# Refining a nanobody against a BrnT family toxin

Target, a bacterial BrnT family toxin: MEFEWDDDKAENNLRRHGVSFEEASTVWNDYFNIELIDHKHSVNERRFFMIGESEKHRCLVILFTDREKKVRIISARELTPRERREYEYGDYE

Starting nanobody: QVQLVESGGGLVQAGGSLRLSCAASGSRKGIANMGWYRQAPGKQRDFLAVIKWDGSTEYADSVKGRFTISRDNAKNTAYLQMNSLKVEDTAVYYCAAVALPGLYQKYWGQGTQVTVSS

The predicted pose of the binder on its target:
Amino acid sequence: MEFEWDDDKAENNLRRHGVSFEEASTVWNDYFNIELIDHKHSVNERRFFMIGESEKHRCLVILFTDREKKVRIISARELTPRERREYEYGDYE
Amino acid sequence: QVQLVESGGGLVQAGGSLRLSCAASGSRKGIANMGWYRQAPGKQRDFLAVIKWDGSTEYADSVKGRFTISRDNAKNTAYLQMNSLKVEDTAVYYCAAVALPGLYQKYWGQGTQVTVSS
């Protein structure tokens, strides 16, 4: 799997969320990762969320899009405790 | 709370076949990904196979072509068909699963013993 990203966005993401895109890319090695379509942001180009465990053993949510044979990482952050427990999309009632 | 229960283990002669089952309970929305690992005495727990909610699968090289993972979404159950078994396949086999979505937590079963005799 090959990855790409905007270097300025990667630096801002590390500053804001404490997650490097290098670490985010390791979530693709998690055999149990979950890919979801980001319907909210899939207007002109399909966007997706990848959820899984990084090599640093923390759970991340990663916004990405497919670019031919590459994955373009757009943003990455840790899942919040609320998102783990009470995310309304699928687990609430 | 998700619980995983493995079944189908036992004693089999080399060259034989076994089918393992892993039934998941306690998730009202179902299980996203299900998979199998194994651990032989004195060794680390090794990945074998995973089947994802979209039906895609991945296999460890050591079992590719001999093992087949499948799932029955209506029963929240995964299966591991093991063919052409070798003595080296002797291990405790563990089911693993991740629930759908909003909670990324791996769950493990208690394990089922598979013993392959020559």
């Amino acid at each position: 799997m090959e990855f790409e990203w905007d270097d300025d966005k990667a630096e801002n993401n590390l500053r804001r969320h404490g997650v490097s895109f290098e670490e985010a890319s390791t979530v693709w090695n998690d055999y149990f990762n979950i890919e979801l379509i980001d319907h909210k942001h899939s207007v002109n180009e399909r966007r997706f969320f990848m959820i899984g465990e990084s090599e640093k053993h923390r759970c991340l949510v990663i916004l990405f899009t497919d670019r031919e044979k590459k994955v373009r990482i757009i943003s990455a952050r840790e899942l919040t405790p609320r998102e783990r427990r009470e995310y309304e999309y699928g687990d609430y009632e | 709370q998700v619980q995983l229960v493995e079944s189908g283990g036992g004693l089999v002669q080399a060259g034989g076949s076994l089918r393992l089952s892993c039934a998941a309970s306690g998730s009202r929305k179902g299980i996203a990904n299900m998979g199998w690992y194994r651990q032989a005495p004195g060794k680390q727990r090794d990945f074998l196979a995973v089947i994802k909610w979209d039906g895609s699968t991945e296999y460890a090289d050591s079992v590719k072509g001999r093992f087949t993972i499948s799932r029955d979404n209506a029963k929240n159950t995964a299966y591991l068909q093991m063919n052409s078994l070798k003595v080296e396949d002797t291990a405790v086999y563990y089911c693993a699963a991740v629930a759908l979505p909003g909670l990324y937590q791996k769950y493990w079963g208690q394990g089922t013993q598979v013993t392959v005799s020559s």

The target site spans a loop at Asp30 to Asn33, strand residues including Ile34, Leu36, Ile51, Gly52 and Cys59, and a stretch from Leu79 to Tyr87 that includes helical Arg84. All structures and binding effects here are computed and would need testing by experiment. Replacements are always in the binder, and numbering is sequential along each chain.

## Mutant 1

What does p.Lys29Ser/p.Val50Ile do to the starting design?

It is predicted to be harmful. Lys29 in CDR1 only grazes the target's Asp91 and Glu93, while Val50 in CDR2 rests against its Phe32. The mutant has no reliable pose, so its new contacts are unknown.

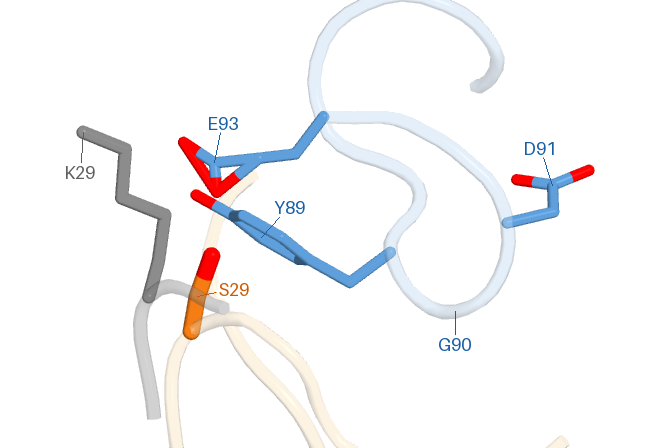
Position 29 in p.Lys29Ser near Asp91 and Glu93, with the old side chain gray, the new one orange and target residues blue. Here and below, any dashes link polar atoms that lie close in one sampled model; the text counts only contacts that most of the models share.

## Mutant 2

How does p.Val50Ile/p.Val98Ile/p.Gly102Ala/p.Leu103Tyr fare?

The modelled interface deteriorates. Both valines originally touch the target's Phe32, and Leu103 in CDR3 meets its Arg84. All four replacements add bulk, so crowding is plausible, but no dependable pose shows it.

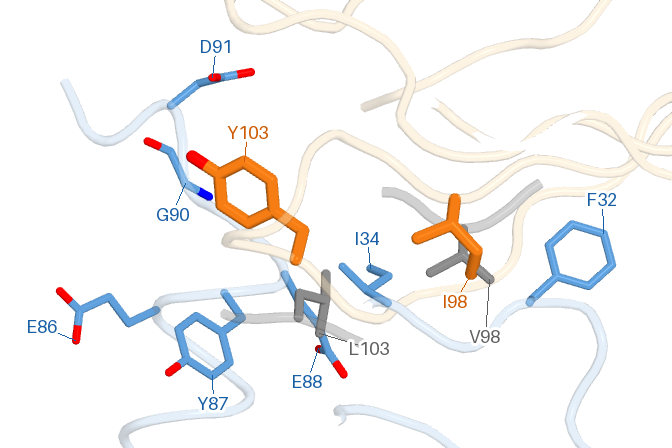
The replacements p.Leu103Tyr and p.Val98Ile, with the target's Phe32, Ile34 and Tyr87.

## Mutant 3

What follows from p.Leu100Phe/p.Tyr104Lys in CDR3?

This pair is predicted to be harmful. Leu100 has no lasting contact, but Tyr104 hydrogen-bonds to the target's Asp30 and lies against its Phe32, Ile51, Gly52 and Cys59. Flexible, charged lysine probably suits that largely nonpolar surface poorly, although the mutant's pose is uncertain.

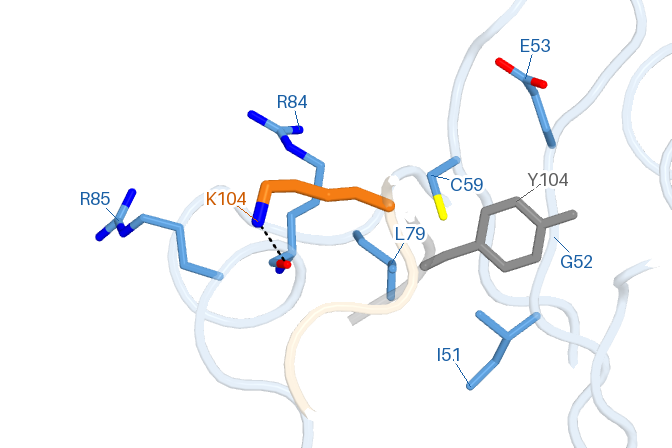
The replacement p.Tyr104Lys beside the target's Ile51, Gly52 and Cys59.

## Mutant 4

What is the effect of p.Ala97Thr/p.Gly102Met?

The modelled interface deteriorates. Ala97 skims the target's Phe32, and Gly102 skims its Glu83, Arg84 and Tyr87. With no trustworthy new pose, these faint contacts leave the result unexplained.

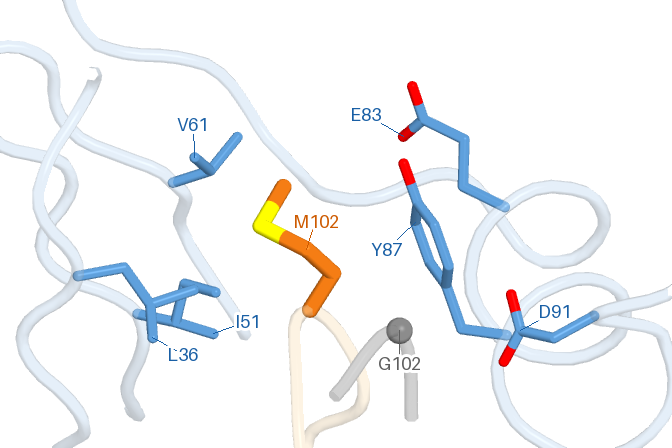
The replacement p.Gly102Met with the target's Glu83 and Tyr87.

## Mutant 5

How does the binder respond to p.Asn33Gly/p.Tyr104Phe?

The change is predicted to be harmful, and the pose is unresolved. The binder's Asn33 originally hydrogen-bonds to the backbone of the target's Phe32 and Asn33. Glycine removes that side chain, while phenylalanine lacks the hydroxyl that presumably links Tyr104 to the target's Asp30. Either could matter.

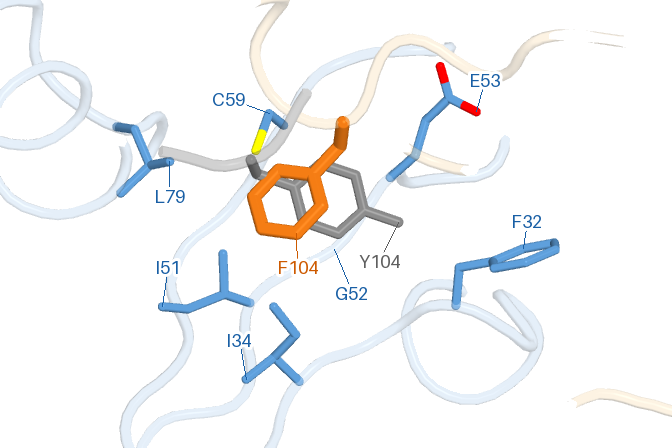
The replacement p.Tyr104Phe among the target's Phe32, Ile51 and Cys59.

## Mutant 6

What happens with p.Val50Tyr/p.Tyr104Ser?

The modelled interface deteriorates sharply, leaving no credible pose. Both positions originally touch the target's Phe32. Tyrosine may be too large at 50, and serine keeps a hydroxyl at 104 without the ring's reach or packing surface.

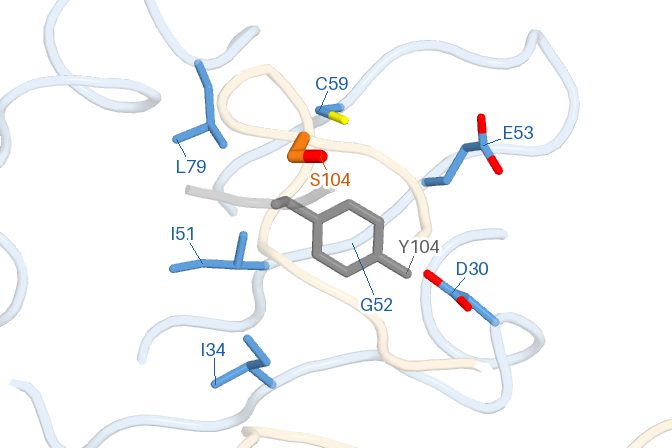
The replacement p.Tyr104Ser, overlaid on the earlier pose, near the target's Asp30 and Ile51.

## Mutant 7

Where does p.Gly35Val/p.Tyr104Ile lead?

It is predicted to be very harmful. Gly35 just brushes the target's Phe32, so valine may not fit there. Isoleucine at 104 is nonpolar but offers neither a flat ring nor a hydroxyl. Both explanations lack a reliable pose.

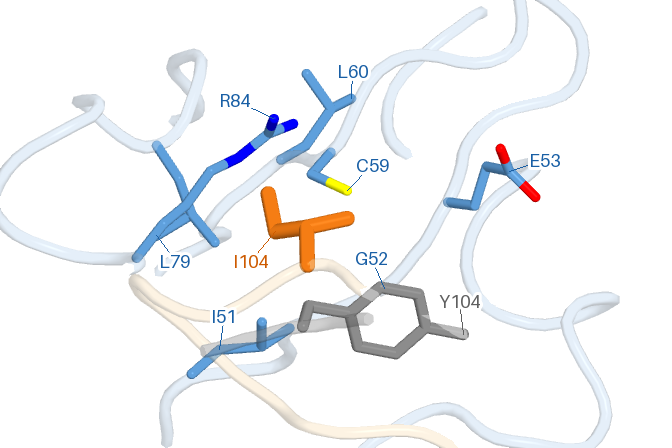
The replacement p.Tyr104Ile, overlaid on the earlier pose, near the target's Ile51 and Cys59.

## Mutant 8

What does p.Ala32Leu/p.Leu100Gly/p.Pro101Arg/p.Tyr104Ile do?

The modelled interface deteriorates greatly, and no clear pose emerges. Ala32 originally sits against the target's Ile34, and Pro101 grazes its Leu36 and Tyr87. Losing Tyr104 is again a suspect, though adding glycine and removing proline could also loosen CDR3.

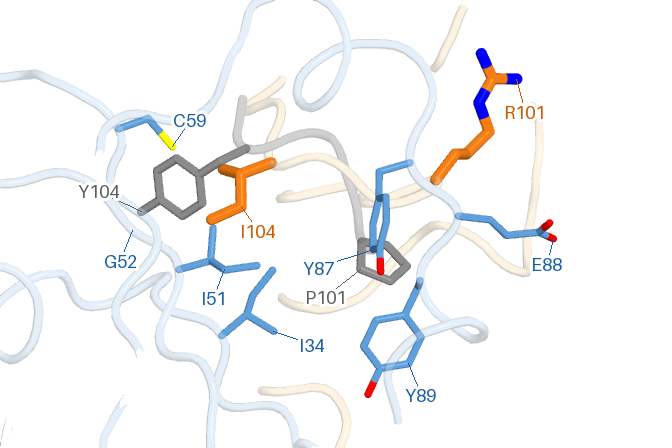
The replacements p.Tyr104Ile and p.Pro101Arg, with the target's Ile51 and Tyr87.

## Mutant 9

How does p.Lys29Tyr/p.Val50Trp compare?

It is predicted to be very harmful, with no settled pose, so the starting design remains the running best. Lys29 is peripheral, whereas Val50 touches the target's Phe32. Isoleucine, tyrosine and tryptophan at 50 all accompany losses, suggesting limited room, though none is tested alone.

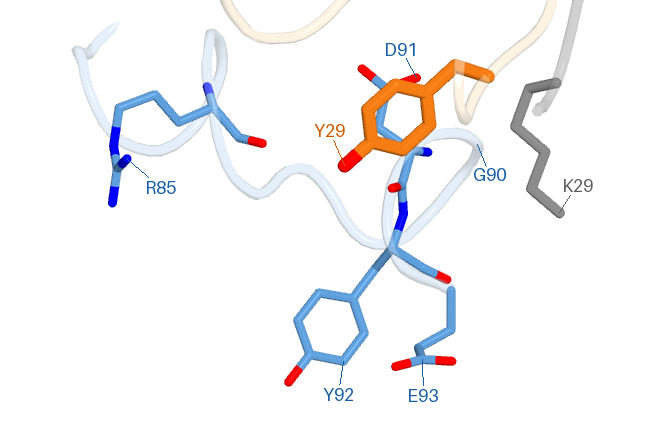
The replacement p.Lys29Tyr, overlaid on the earlier pose, near the target's Asp91 and Glu93.

## Mutant 10

What comes of p.Asn33Ala/p.Trp53Tyr?

The modelled interface improves, making this the running best. Ala33 gives up asparagine's hydrogen bonds to the target backbone but still packs against the target's Phe32. Tyr53 in CDR2 loses tryptophan's contact with the target's Leu36. Lost contacts do not explain a gain, but the pose shifts, so the smaller side chains may allow better seating.

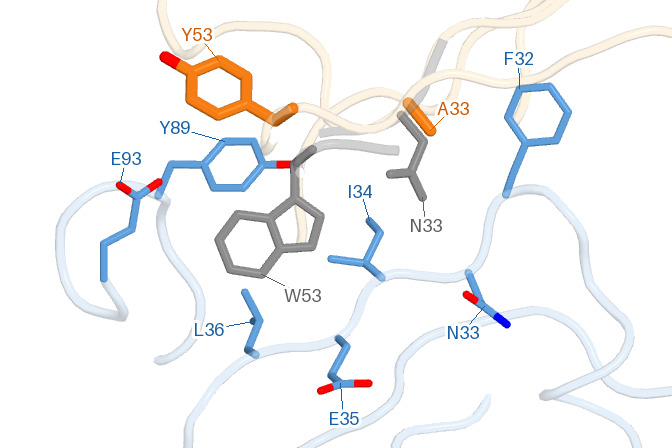
The replacements p.Asn33Ala and p.Trp53Tyr, with the target's Phe32, Asn33 and Leu36.

## Mutant 11

What does p.Ala33Leu/p.Leu100Phe do to the new running best?

It is predicted to be harmful. Leu33 adds contact with the target's Ile34, Phe100 grazes its Tyr87, and Gly102 gains a backbone hydrogen bond to that tyrosine. However, the binder's Ala32 loses the target's Ile34, and Lys52 loses its hydrogen bonds to the target's Asn33. Leucine may be displacing its neighbours.

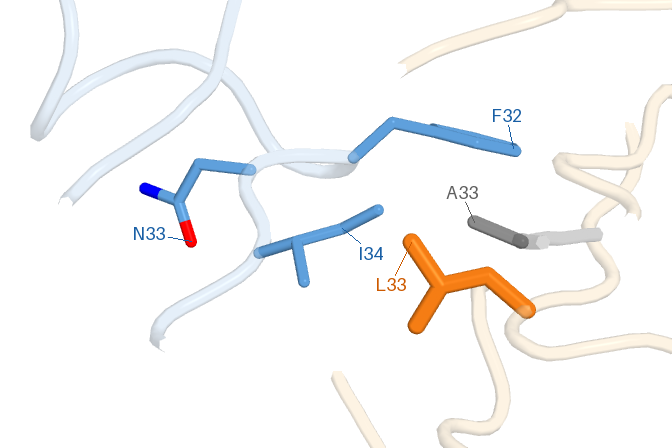
The replacement p.Ala33Leu beside the target's Phe32, Asn33 and Ile34.

## Mutant 12

How does p.Lys29Arg/p.Tyr53Phe/p.Val98Ile/p.Gly102Ile turn out?

The modelled interface deteriorates. Position 29 trades packing against the target's Glu88 for a glancing touch on its Gly90. Position 53 stays out of steady contact, Ile98 retains the target's Phe32, and Ile102 gains its Ile51 and Tyr87. These contacts offer no clear cause.

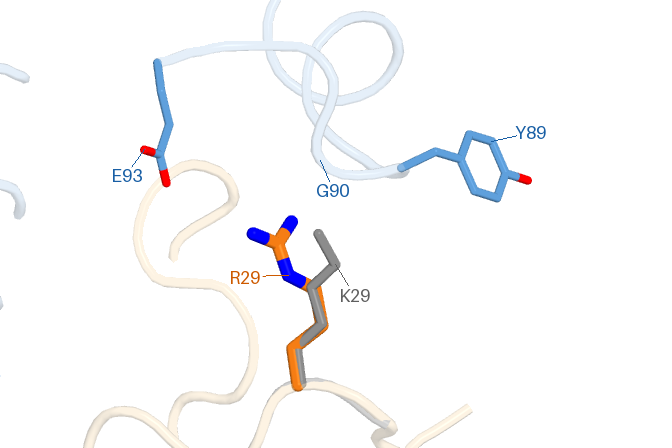
The replacement p.Lys29Arg near the target's Gly90, with the old binder overlaid on the new pose.

## Mutant 13

What is the result of p.Glu58Asn/p.Pro101Thr/p.Gly102Pro/p.Gln105Glu?

The set is predicted to be helpful and is carried forward. Asn58 keeps contact with the target's Tyr31, while Thr101 loses proline's packing on its Tyr87 and Glu88. The target's Arg84 gains a salt bridge from Glu105, packing from Pro102 and hydrogen bonds from the backbones of Leu103 and Tyr104. Val98 also reaches the target's Ile34. Complementary charge and a proline-stiffened loop may cooperate, but no replacement is isolated.

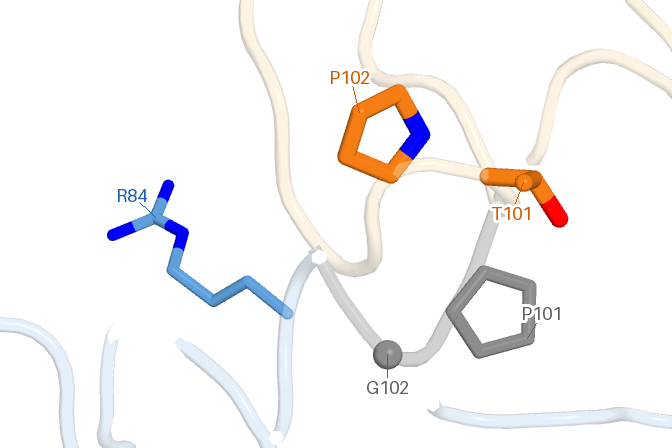
The replacements p.Pro101Thr and p.Gly102Pro near the target's Arg84, with the old binder overlaid on the new pose.

## Mutant 14

What difference does p.Lys29Ala/p.Leu100Phe make?

The modelled interface improves, and this becomes the running best. Ala29 drops lysine's contact with the target's Tyr89. Position 100 moves from the target's Ile34 and Tyr89 to its Tyr87, whose backbone now hydrogen-bonds to Thr101. Aromatic packing may help, but Phe100 also appears in mutants 3 and 11, so any benefit seems to depend on context.

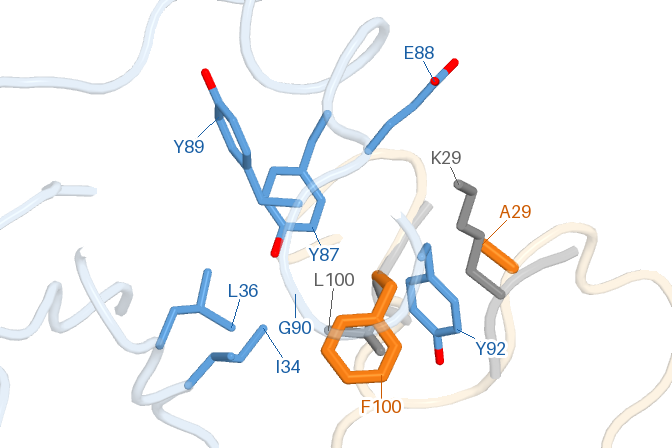
The replacements p.Leu100Phe and p.Lys29Ala, with the target's Ile34, Tyr87 and Tyr89.

## Mutant 15

How does the design take p.Gly30Tyr/p.Gly35Leu/p.Ala96Ser/p.Tyr104Phe?

The combination is predicted to be very harmful, and its pose is indeterminate. Gly30 has no steady contact, but Gly35, Ala96 and Tyr104 all border the target's Phe32. Added bulk and polarity there could be costly, as could losing the hydrogen bond to the target's Asp30.

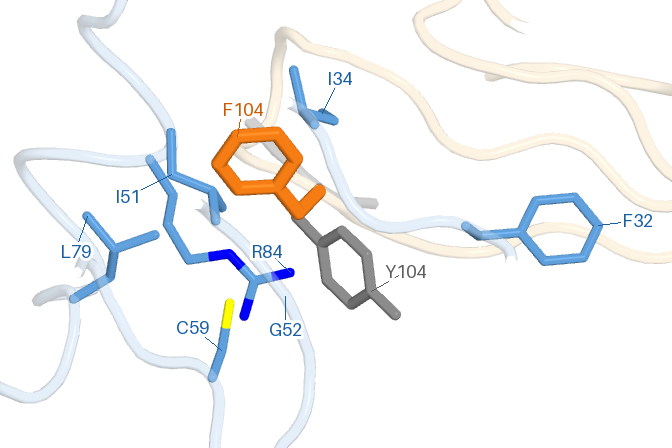
The replacement p.Tyr104Phe, overlaid on the earlier pose, near the target's Phe32 and Ile51.

## Mutant 16

What about p.Gly30Ala/p.Gly35Met/p.Thr101Asn/p.Leu103Asp?

The modelled interface deteriorates severely, with no dependable pose. In the running best, Leu103 nestles among the target's Ile51, Leu79, Arg84 and Tyr87, a largely nonpolar setting that probably disfavors aspartate. Methionine at 35 may crowd the target's Phe32, and Asn101 may not preserve threonine's hydrogen bond.

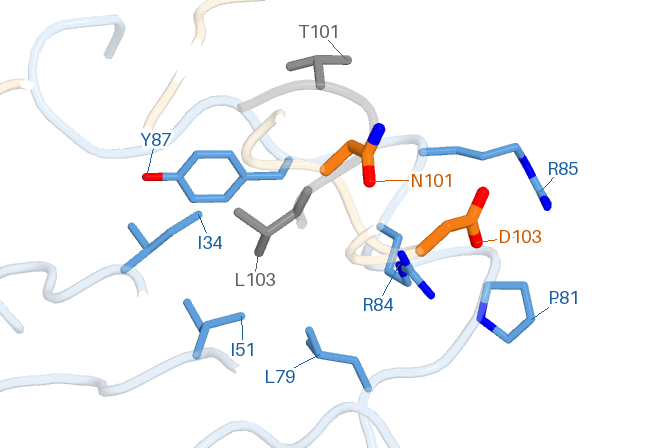
The replacements p.Leu103Asp and p.Thr101Asn, overlaid on the earlier pose, near the target's Leu79, Arg84 and Tyr87.

## Mutant 17

What effect does p.Ala33Pro/p.Ser56Arg have?

It is predicted to be harmful. Pro33 adds contact with the target's Ile34, and Arg56, replacing a serine with no steady contact, forms a salt bridge with its Glu35. Yet Lys52 and Tyr104 both lose the target's Phe32, and Tyr104 also loses its Ile34. Like leucine, proline at 33 may gain contact at other residues' expense.

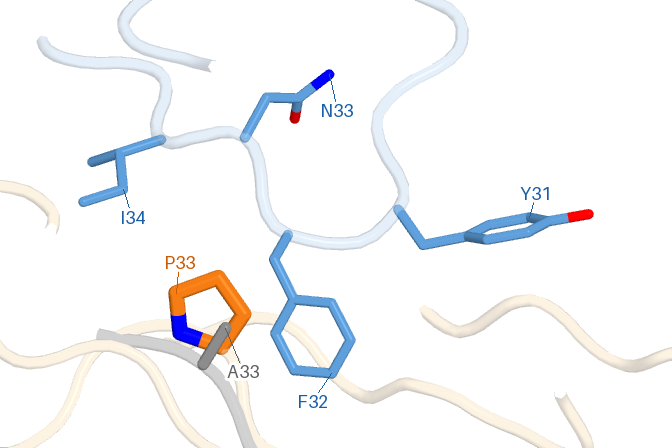
The replacement p.Ala33Pro beside the target's Phe32 and Ile34.

## The final design

Mutant 14 is the best overall, with a confidently modelled interface predicted to be far better than the start. It carries p.Lys29Ala/p.Asn33Ala/p.Trp53Tyr/p.Glu58Asn/p.Leu100Phe/p.Pro101Thr/p.Gly102Pro/p.Gln105Glu.

Final sequence: QVQLVESGGGLVQAGGSLRLSCAASGSRAGIAAMGWYRQAPGKQRDFLAVIKYDGSTNYADSVKGRFTISRDNAKNTAYLQMNSLKVEDTAVYYCAAVAFTPLYEKYWGQGTQVTVSS

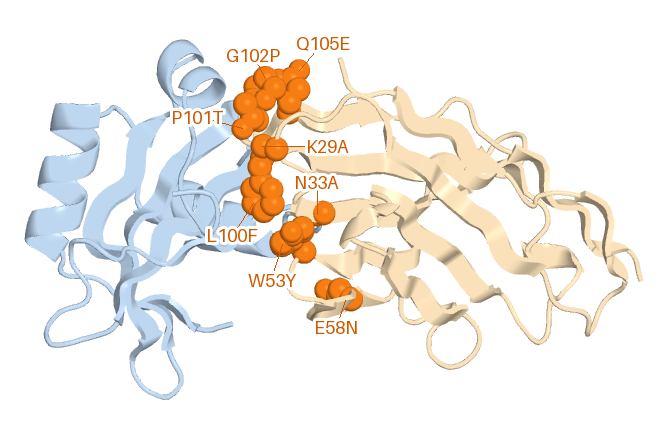
The final complex, with the target pale blue, the binder pale orange and side chains that differ from the start as orange spheres.

## What this target wants

The predictions favor enclosing the target's Phe32 with compact nonpolar side chains at binder positions 33, 50, 96 and 98, alongside framework Tyr37. Binder Phe47 and Asn58 cover the target's Tyr31, while Lys52 hydrogen-bonds to its Asn33.

In CDR3, they favor tyrosine at 104, combining broad packing with a hydrogen bond to the target's Asp30, and hydrophobic leucine at 103. Acidic Glu105 pairs with the target's Arg84, with Pro102 nearby, and aromatic Phe100 and polar Thr101 engage its Tyr87.

The predictions disfavor replacing Tyr104, enlarging Gly35 or Val50, putting leucine or proline at 33, and placing a charge at 103. Because every mutant combines replacements, these preferences remain inferences.